Q: The target is Sporulation initiation phosphotransferase F from Planctomycetia: MTLTPQTPPRALIAEDDPALADVLKLAFTRKGFQTKVFRNGRDALAAAAAESWDVVCSDYQMPHVNGEQLLTGVRASETSRHAVCILCSAKSYELNCERMARELNLHAIFYKPFSLAEITESAQQGLASRAPVA

The starting minibinder is: MSEKLKKIIALLKKRYGSDQAMEYNSLKLAYGPGFKEFQELLALPDEESRAKAQEYLESLSDEDLEIFIEFFEEIQKAAAQ

Co-folded model of the target and the binder:
């Protein structure tokens, strides 16, 4: 009997810029995430409610449903309320992002420009922190 | 590492030409983690701005550079269709 196969962690990426969304998808996929990209907050929010997600990585500014609205909905959902939530933003929104982090229990905020390796490592770290500290 | 950075810079020049200021300003940072701020550096017309963009790319980890290289190669392969 081998060890039970581990299901890849699932990452939801909300980013309305197609090129940026594609590079984020590549970065998370390289780290072993089963990754889906949503190019608007409405579709991302619907997906968060319909399926369970381990990581939600959202940009702050998006048309229609923005990052605050999306992450608020994630925390309200039965399926994804415990996701590791990461917010990406321009530095100029720092005060609002810090408020969101406290109110929505965000794992991390990344201010542009940032390292793809660092954001994906942060997501993995957030998932690992659910395990007991030795 | 500097070899990977030279490859990324060469791919950018091949795809977008030598007019770095105008072409790069119209491009999202599909080339990596240097999102809007990196694109703004590339859009400036002078050698100092290109040097700052190169310095940012050189500060990236080997993993970041591999992601950039893989992404750029995928774009070039798709464009060849």
């Amino acid at each position: 009997m081998t060890l039970t196969p581990q299901t890849p962690p699932r990452a939801l990426i909300a980013e309305d810029d197609p090129a940026l969304a594609d590079v984020l998808k590549l970065a998370f996929t390289r780290k072993g995430f089963q990754t889906k990209v949503f190019r608007n907050g409405r579709d991302a929010l619907a997906a968060a409610a319909a399926e369970s997600w381990d990581v939600v990585c959202s940009d702050y500014q998006m048309p229609h449903v923005n990052g605050e609205q999306l992450l608020t909905g994630v925390r309200a959902s039965e399926t994804s309320r415990h996701a590791v939530c990461i917010l990406c933003s321009a530095k100029s929104y720092e005060l609002n992002c810090e408020r969101m982090a406290r109110e929505l229990n965000l794992h991390a905020i990344f201010y542009k420009p940032f390292s793809l390796a660092e954001i994906t490592e942060s997501a993995q770290q957030g998932l690992a922190s659910r395990a007991p500290v030795a | 590492m500097s070899e990977k950075l030279k490859k990324i810079i060469a791919l950018l020049k091949k795809r977008y030409g030598s007019d770095q200021a105008m072409e790069y300003n119209s491009l999202k940072l599909a080339y990596g983690p240097g999102f809007k701020e990196f694109q703004e550096l590339l859009a400036l017309p002078d050698e100092e701005s290109r040097a700052k963009a190169q310095e940012y790319l050189e500060s990236l980890s080997d993993e970041d550079l591999e992601i950039f290289i893989e992404f750029f190669e995928e774009i070039q392969k798709a464009a060849a269709q």

A: All structures and outcomes here are predictions, with no measurements behind them.

Q: The first mutant changes binder proline 33 to asparagine, aspartate 64 to asparagine and phenylalanine 68 to tyrosine. Pro33 rests on target Phe114, Phe68 on target Leu116, and Asp64 hydrogen-bonds to target Ser115 and the backbone of Leu116 and Ala117. Is this favourable for binding?

A: Unfavourable, by prediction, so the starting design remains the reference. No reliable pose emerges. Neutral asparagine may suit those backbone NH groups less than aspartate does, but its effect is not isolated.

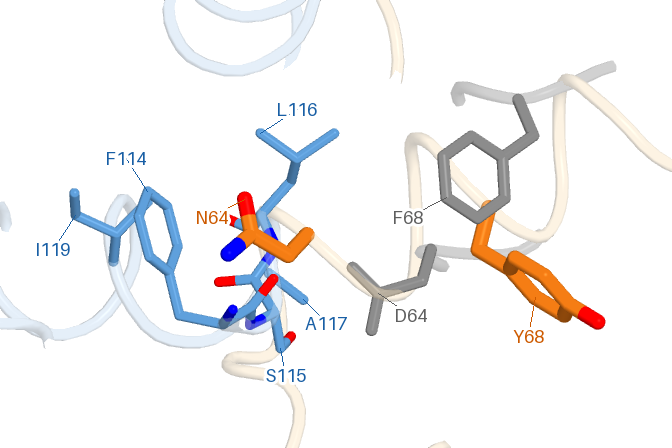
Aspartate 64 to asparagine and phenylalanine 68 to tyrosine overlaid on the earlier pose, old side chains gray and new orange, with target Ser115, Leu116 and Ala117 in blue. Here and below, any dashes link polar atoms that lie close in one sampled model; the description keeps to bonds found in a majority of the models.

Q: Binder Leu12, Lys28 and Gly34 make no lasting target contact. Is the effect of leucine 12 to methionine, lysine 28 to tyrosine and glycine 34 to alanine positive, negative or null?

A: Negative for predicted affinity. The binder's placement becomes uncertain, and the contacts do not explain why.

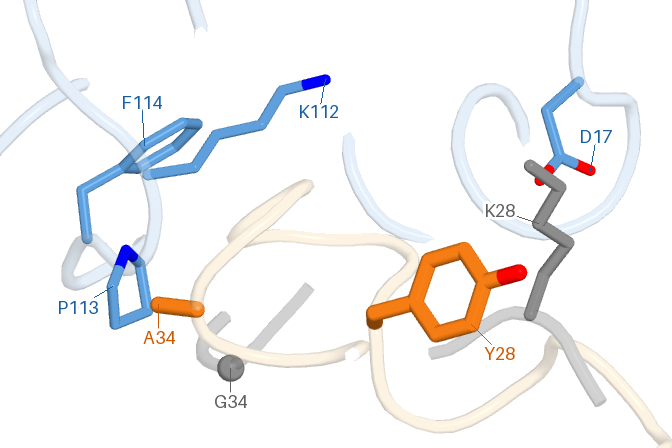
Glycine 34 to alanine and lysine 28 to tyrosine on the earlier pose, with target Asp17, Lys112 and Pro113.

Q: In binder helix 5, Glu66 forms a salt bridge with target Arg30, and Phe68 meets target Leu116. True or false: glutamate 66 to aspartate with phenylalanine 68 to tyrosine boosts affinity.

A: True, predicted affinity rises, and this becomes the reference. Tyr68 packs against target Val23 as well as Leu116, while the shorter Asp66 only grazes Arg30. Wider hydrophobic coverage may outweigh the lost salt bridge.

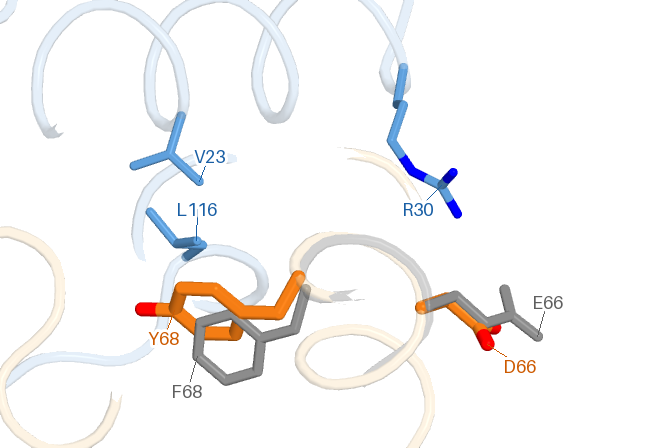
Phenylalanine 68 to tyrosine and glutamate 66 to aspartate, with target Val23, Arg30 and Leu116.

Q: Binder Ala30 brushes target Pro113, and binder Ile67 nestles among target Leu26, Ala27, Arg30 and Leu116. Would alanine 30 to glutamine with isoleucine 67 to valine compromise the hold?

A: Yes, severely in the prediction, leaving no dependable pose. Valine offers one carbon less for packing, and glutamine may crowd the space alanine occupies.

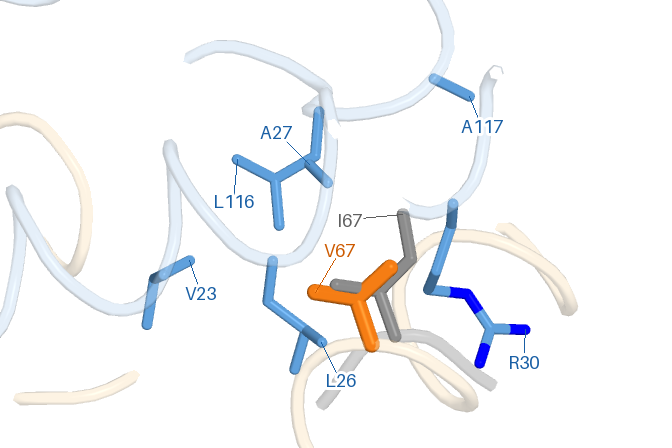
Isoleucine 67 to valine, with target Leu26, Ala27, Arg30 and Leu116.

Q: Take glycine 34 to phenylalanine, tyrosine 56 to glutamate and aspartate 64 to valine. Gly34 grazes target Lys112, Tyr56 lies on target Pro113 and bonds to the Phe114 backbone, and Asp64 bonds to target residues 115 to 117. Favourable or unfavourable?

A: Predicted to be strongly unfavourable, with no clear placement. Valine's side chain cannot accept hydrogen bonds, and glutamate puts charge against a nonpolar proline; either could contribute.

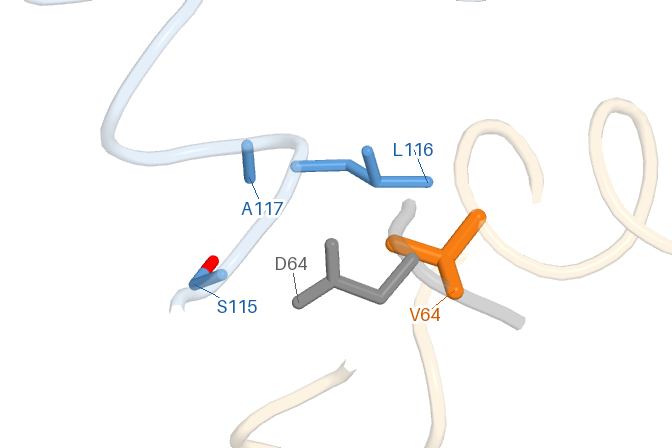
Aspartate 64 to valine, with target Ser115, Leu116 and Ala117.

Q: What is the effect of glycine 32 to serine with aspartate 64 to proline? Gly32 lightly touches target Leu20, and Asp64 holds its hydrogen bonds around target Ser115.

A: Strongly negative for computed affinity, and the pose is unresolved. Proline lacks the carboxylate that makes those bonds, a plausible cause, though Ser32 may also disturb its binder loop.

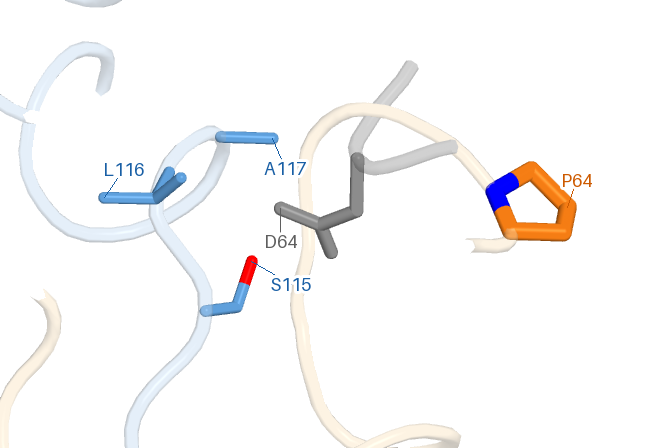
Aspartate 64 to proline on the earlier pose, with target Ser115, Leu116 and Ala117.

Q: True or false: glycine 32 to valine, aspartate 64 to phenylalanine and isoleucine 67 to tyrosine raise affinity. The old residues lie by target Leu20, Ser115 and Ala27, respectively.

A: False; predicted affinity falls sharply, without a trustworthy pose. Two large rings probably fit poorly where a small hydrogen-bond acceptor and a compact aliphatic side chain sit.

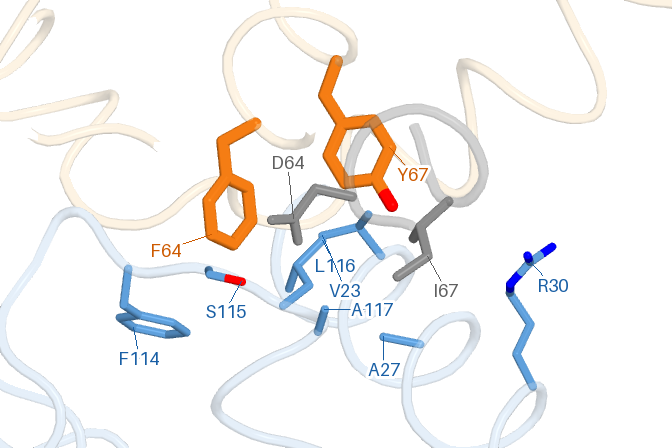
Isoleucine 67 to tyrosine and aspartate 64 to phenylalanine on the earlier pose, with target Ala27, Ser115 and Leu116.

Q: Phe35, in a binder loop, makes only glancing contact with target Leu20. Would phenylalanine 35 to threonine loosen the hold?

A: Unlikely; the modelled hold tightens greatly, making this the reference. Thr35 packs against target Ala90, binder Leu29 settles on target Ala19 and Leu20, and binder Glu37 bonds to the backbone of target Ser92. Binder Tyr56 loses its backbone hydrogen bond. The smaller side chain seems to let this whole region seat more closely.

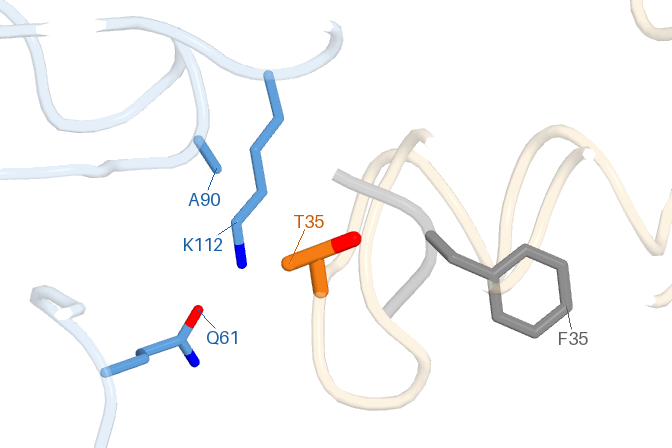
Phenylalanine 35 to threonine, the old binder overlaid on the new pose, with target Gln61, Ala90 and Lys112.

Q: Binder Gly32 now skims target Lys112, Glu37 bonds to target Ser92, and Glu63 pairs with target Lys31 and touches Ala117. Are glycine 32 to leucine, glutamate 37 to isoleucine and glutamate 63 to aspartate favourable?

A: Very unfavourable, as modelled, and the pose shifts. Leu32 reaches target Ala19 and Val23, Ile37 meets target Pro113, and Asp63 hardly reaches its partners. Binder Tyr56 regains its backbone bond and Phe71 adds target Leu26, but binder Leu29, Tyr31 and Thr35 lose packing. The new contacts apparently cannot repay the lost seating and polar interactions.

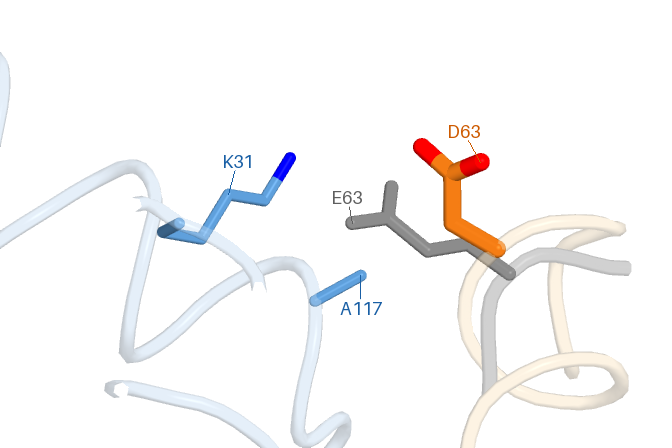
Glutamate 63 to aspartate, with target Lys31 and Ala117.

Q: Binder Ala30 grazes target Lys112 and Pro113, while Ile67 fills the patch around target Ala27 and Leu116. Is alanine 30 to valine with isoleucine 67 to tryptophan positive, negative or null?

A: Heavily negative in the prediction, with no settled pose. Tryptophan may be too bulky for that patch, although branched Val30 could share the blame.

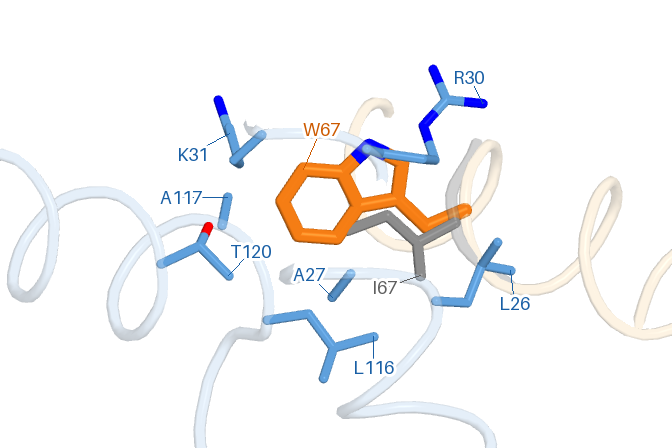
Isoleucine 67 to tryptophan, with target Leu26, Ala27, Arg30 and Leu116.

Q: Binder Ile8 has no persistent target contact, and Pro33 now rests on target Asp17. True or false: isoleucine 8 to leucine with proline 33 to alanine improves affinity.

A: False; predicted affinity stays about level, and the reference is kept. Neither new residue steadily touches the target, suggesting that the proline's contact matters little.

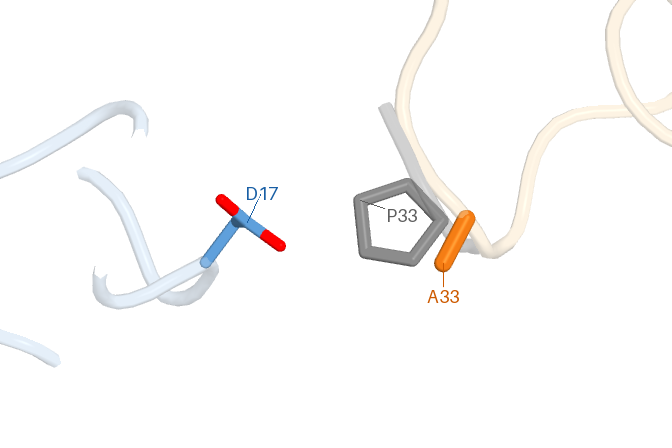
Proline 33 to alanine, with target Asp17.

Q: Would glycine 34 to glutamine, glutamate 70 to isoleucine and phenylalanine 71 to methionine compromise binding? Gly34 brushes target Gln61, Glu70 lies on target Leu26 and salt-bridges Arg30, and Phe71 covers target Asp22 and Val23.

A: Yes, predicted binding is much weaker. All three keep their neighbours, but Ile70 cannot form the salt bridge, and binder Ile67 loses contact with target Arg30. The missing charge pair is a likely factor, perhaps alongside the lost aromatic ring.

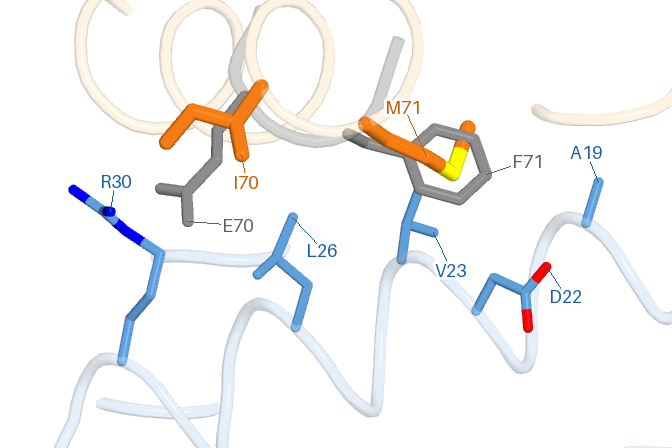
Phenylalanine 71 to methionine and glutamate 70 to isoleucine, with target Asp22, Val23, Leu26 and Arg30.

Q: Binder Leu29 sits on target Ala19 and Leu20, and Ile67 on target Leu26, Ala27, Arg30 and Leu116. Is leucine 29 to isoleucine with isoleucine 67 to valine favourable?

A: Unfavourable, as computed. Ile29 only skims its partners, and Val67 no longer reaches Arg30. Even conservative substitutions seem costly when they shorten a packing side chain's reach.

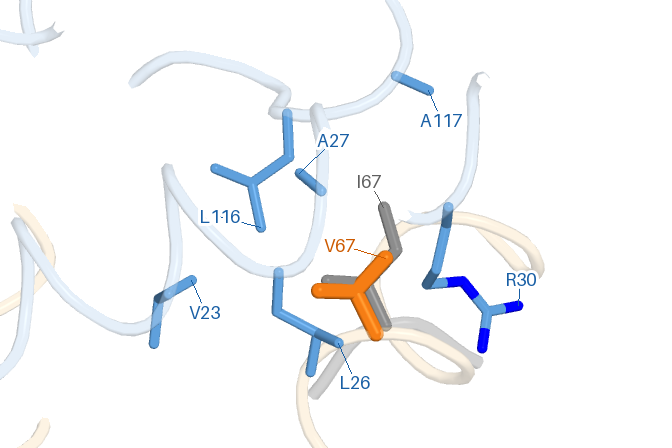
Isoleucine 67 to valine, with target Leu26, Ala27, Arg30 and Leu116.

Q: How do glutamate 37 to lysine, glutamate 63 to alanine and aspartate 64 to alanine affect affinity? These binder acids engage target Ser92, Lys31 and Ser115, respectively.

A: The predicted effect is strongly negative, and no convincing pose remains. Removing three carboxylates probably strips polar anchors from separate parts of the interface.

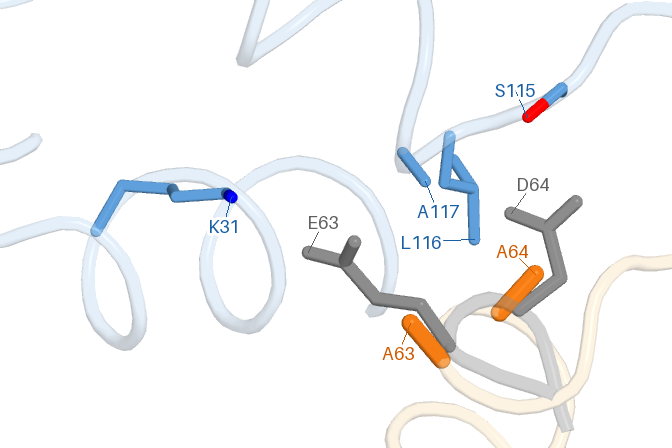
Aspartate 64 to alanine and glutamate 63 to alanine on the earlier pose, with target Lys31, Ser115 and Ala117.

Q: True or false: phenylalanine 71 to tyrosine, at the binder ring covering target Asp22 and Val23, boosts affinity.

A: False; computed affinity is essentially unchanged, and the reference stands. Tyr71 covers the same residues, so the hydroxyl appears to add little.

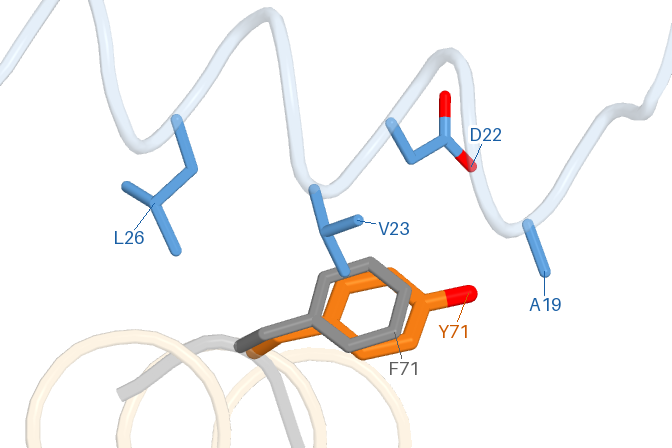
Phenylalanine 71 to tyrosine, with target Asp22 and Val23.

Q: Binder Tyr31 leans on target Pro113. Would tyrosine 31 to proline, together with phenylalanine 71 to tyrosine again, weaken the hold?

A: Yes, the modelled hold weakens greatly. Tyr71 keeps its partners, but Pro31 makes only faint contacts, and binder Leu29 and Thr35 lose their packing. Since Tyr71 alone looks neutral, proline is the likely cause, removing an aromatic ring and perhaps distorting binder helix 2.

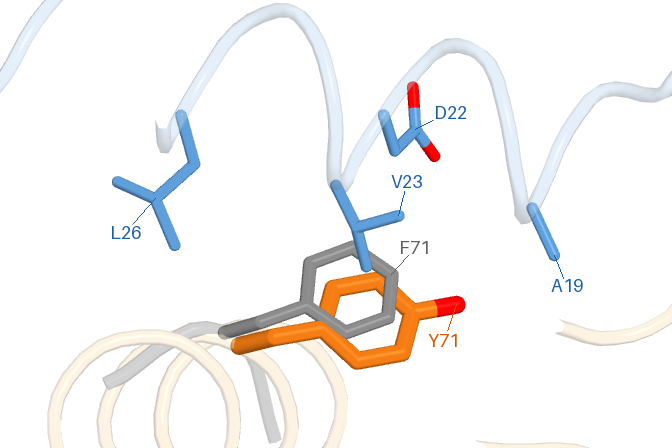
Phenylalanine 71 to tyrosine, with target Ala19, Asp22, Val23 and Leu26.

Q: Is glycine 32 to methionine with proline 33 to asparagine favourable? Gly32 just reaches target Lys112, and Pro33 rests on target Asp17.

A: Markedly unfavourable, by prediction. Met32 packs against target Leu20 and Lys112, Asn33 scarcely meets Asp17, and binder Leu29 loses Leu20. Every mutant giving position 32 a side chain fares badly, so the loop may need glycine, though none tests that alone.

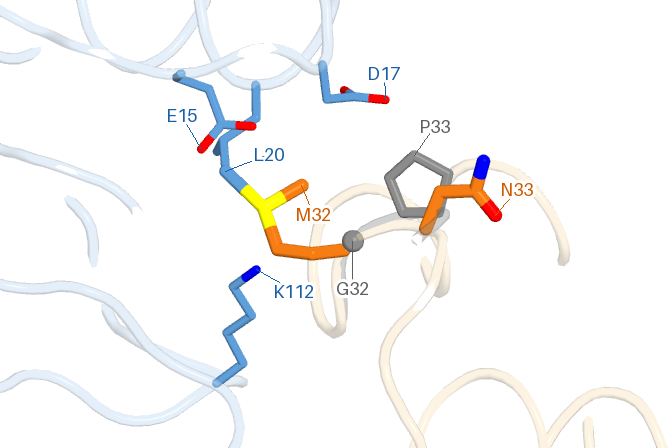
Glycine 32 to methionine and proline 33 to asparagine, with target Asp17, Leu20 and Lys112.

Q: Binder Ser26 and Ser49 lack stable target contacts, and Tyr56 lies on target Pro113. Are serine 26 to phenylalanine, serine 49 to phenylalanine and tyrosine 56 to leucine positive, negative or null?

A: Positive for predicted affinity, and all three enter the reference. Leu56 still packs against Pro113, while neither phenylalanine steadily meets the target. The contacts reveal neither the reason nor which substitution helps.

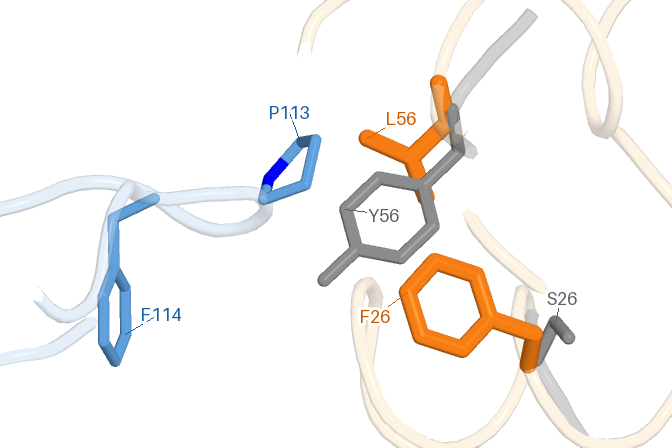
Tyrosine 56 to leucine and serine 26 to phenylalanine, with target Pro113 and Phe114.

Q: True or false: glutamate 63 to leucine, isoleucine 67 to threonine and phenylalanine 71 to arginine increase affinity. Glu63 pairs with target Lys31, Ile67 touches target Ala27, Arg30 and Leu116, and Phe71 covers target Asp22 and Val23.

A: False; predicted affinity drops. Arg71 gains a salt bridge to target Asp22, and binder Asp66 one to target Arg30. However, Leu63 cannot pair with Lys31, Thr67 trades Arg30 for Leu26, and binder Leu29 loses target Leu20. The added bridges probably fail to offset those losses and the more polar packing surface.

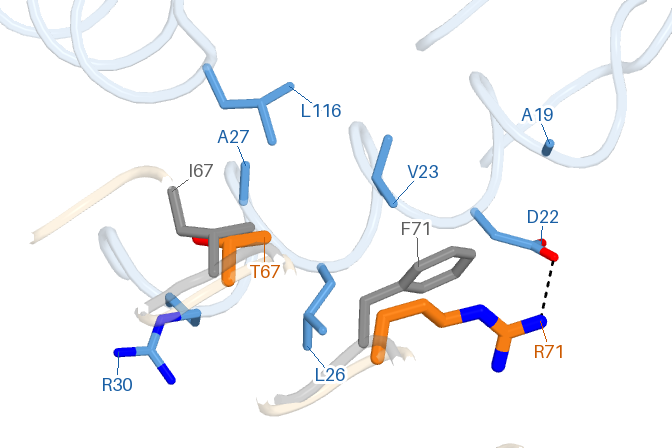
Isoleucine 67 to threonine and phenylalanine 71 to arginine, with target Asp22, Val23, Leu26 and Leu116.

Q: Which design comes out best overall?

A: The reference carrying Phe26, Thr35, Phe49, Leu56, Asp66 and Tyr68, predicted to bind far better than the start: MSEKLKKIIALLKKRYGSDQAMEYNFLKLAYGPGTKEFQELLALPDEEFRAKAQELLESLSDEDLDIYIEFFEEIQKAAAQ

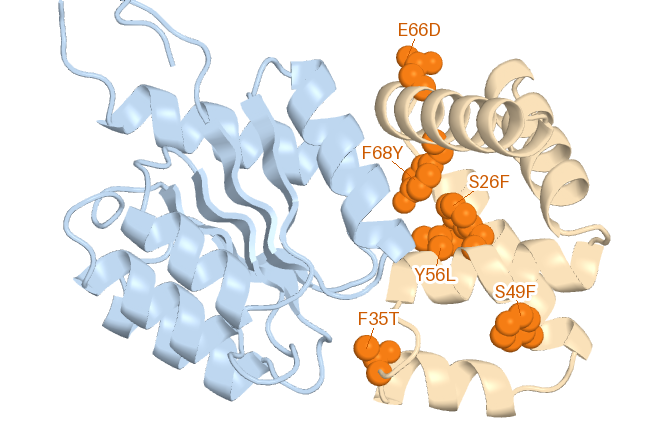
The final complex, target pale blue and binder pale orange, with side chains that differ from the start as orange spheres.

Q: What does this target want from a binder?

A: The predictions favour a hydrophobic face on binder helix 5 against target Val23, Ala27 and Leu116: isoleucine at 67, tyrosine at 68, and phenylalanine or tyrosine at 71. Acids surround it, with Asp64 bonding to target residues 115 to 117, Glu63 pairing with target Lys31, and Glu70 with target Arg30.

Elsewhere they favour threonine over phenylalanine at binder position 35, the clearest single gain. With it go Leu29 on target Ala19 and Leu20, Tyr31 and Leu56 on target Pro113, and Glu37 at target Ser92.

They disfavour losing those four acids, resizing Ile67, replacing Gly32 or putting proline at binder position 31. Most of these warnings come from combined substitutions, so each position's share remains an inference.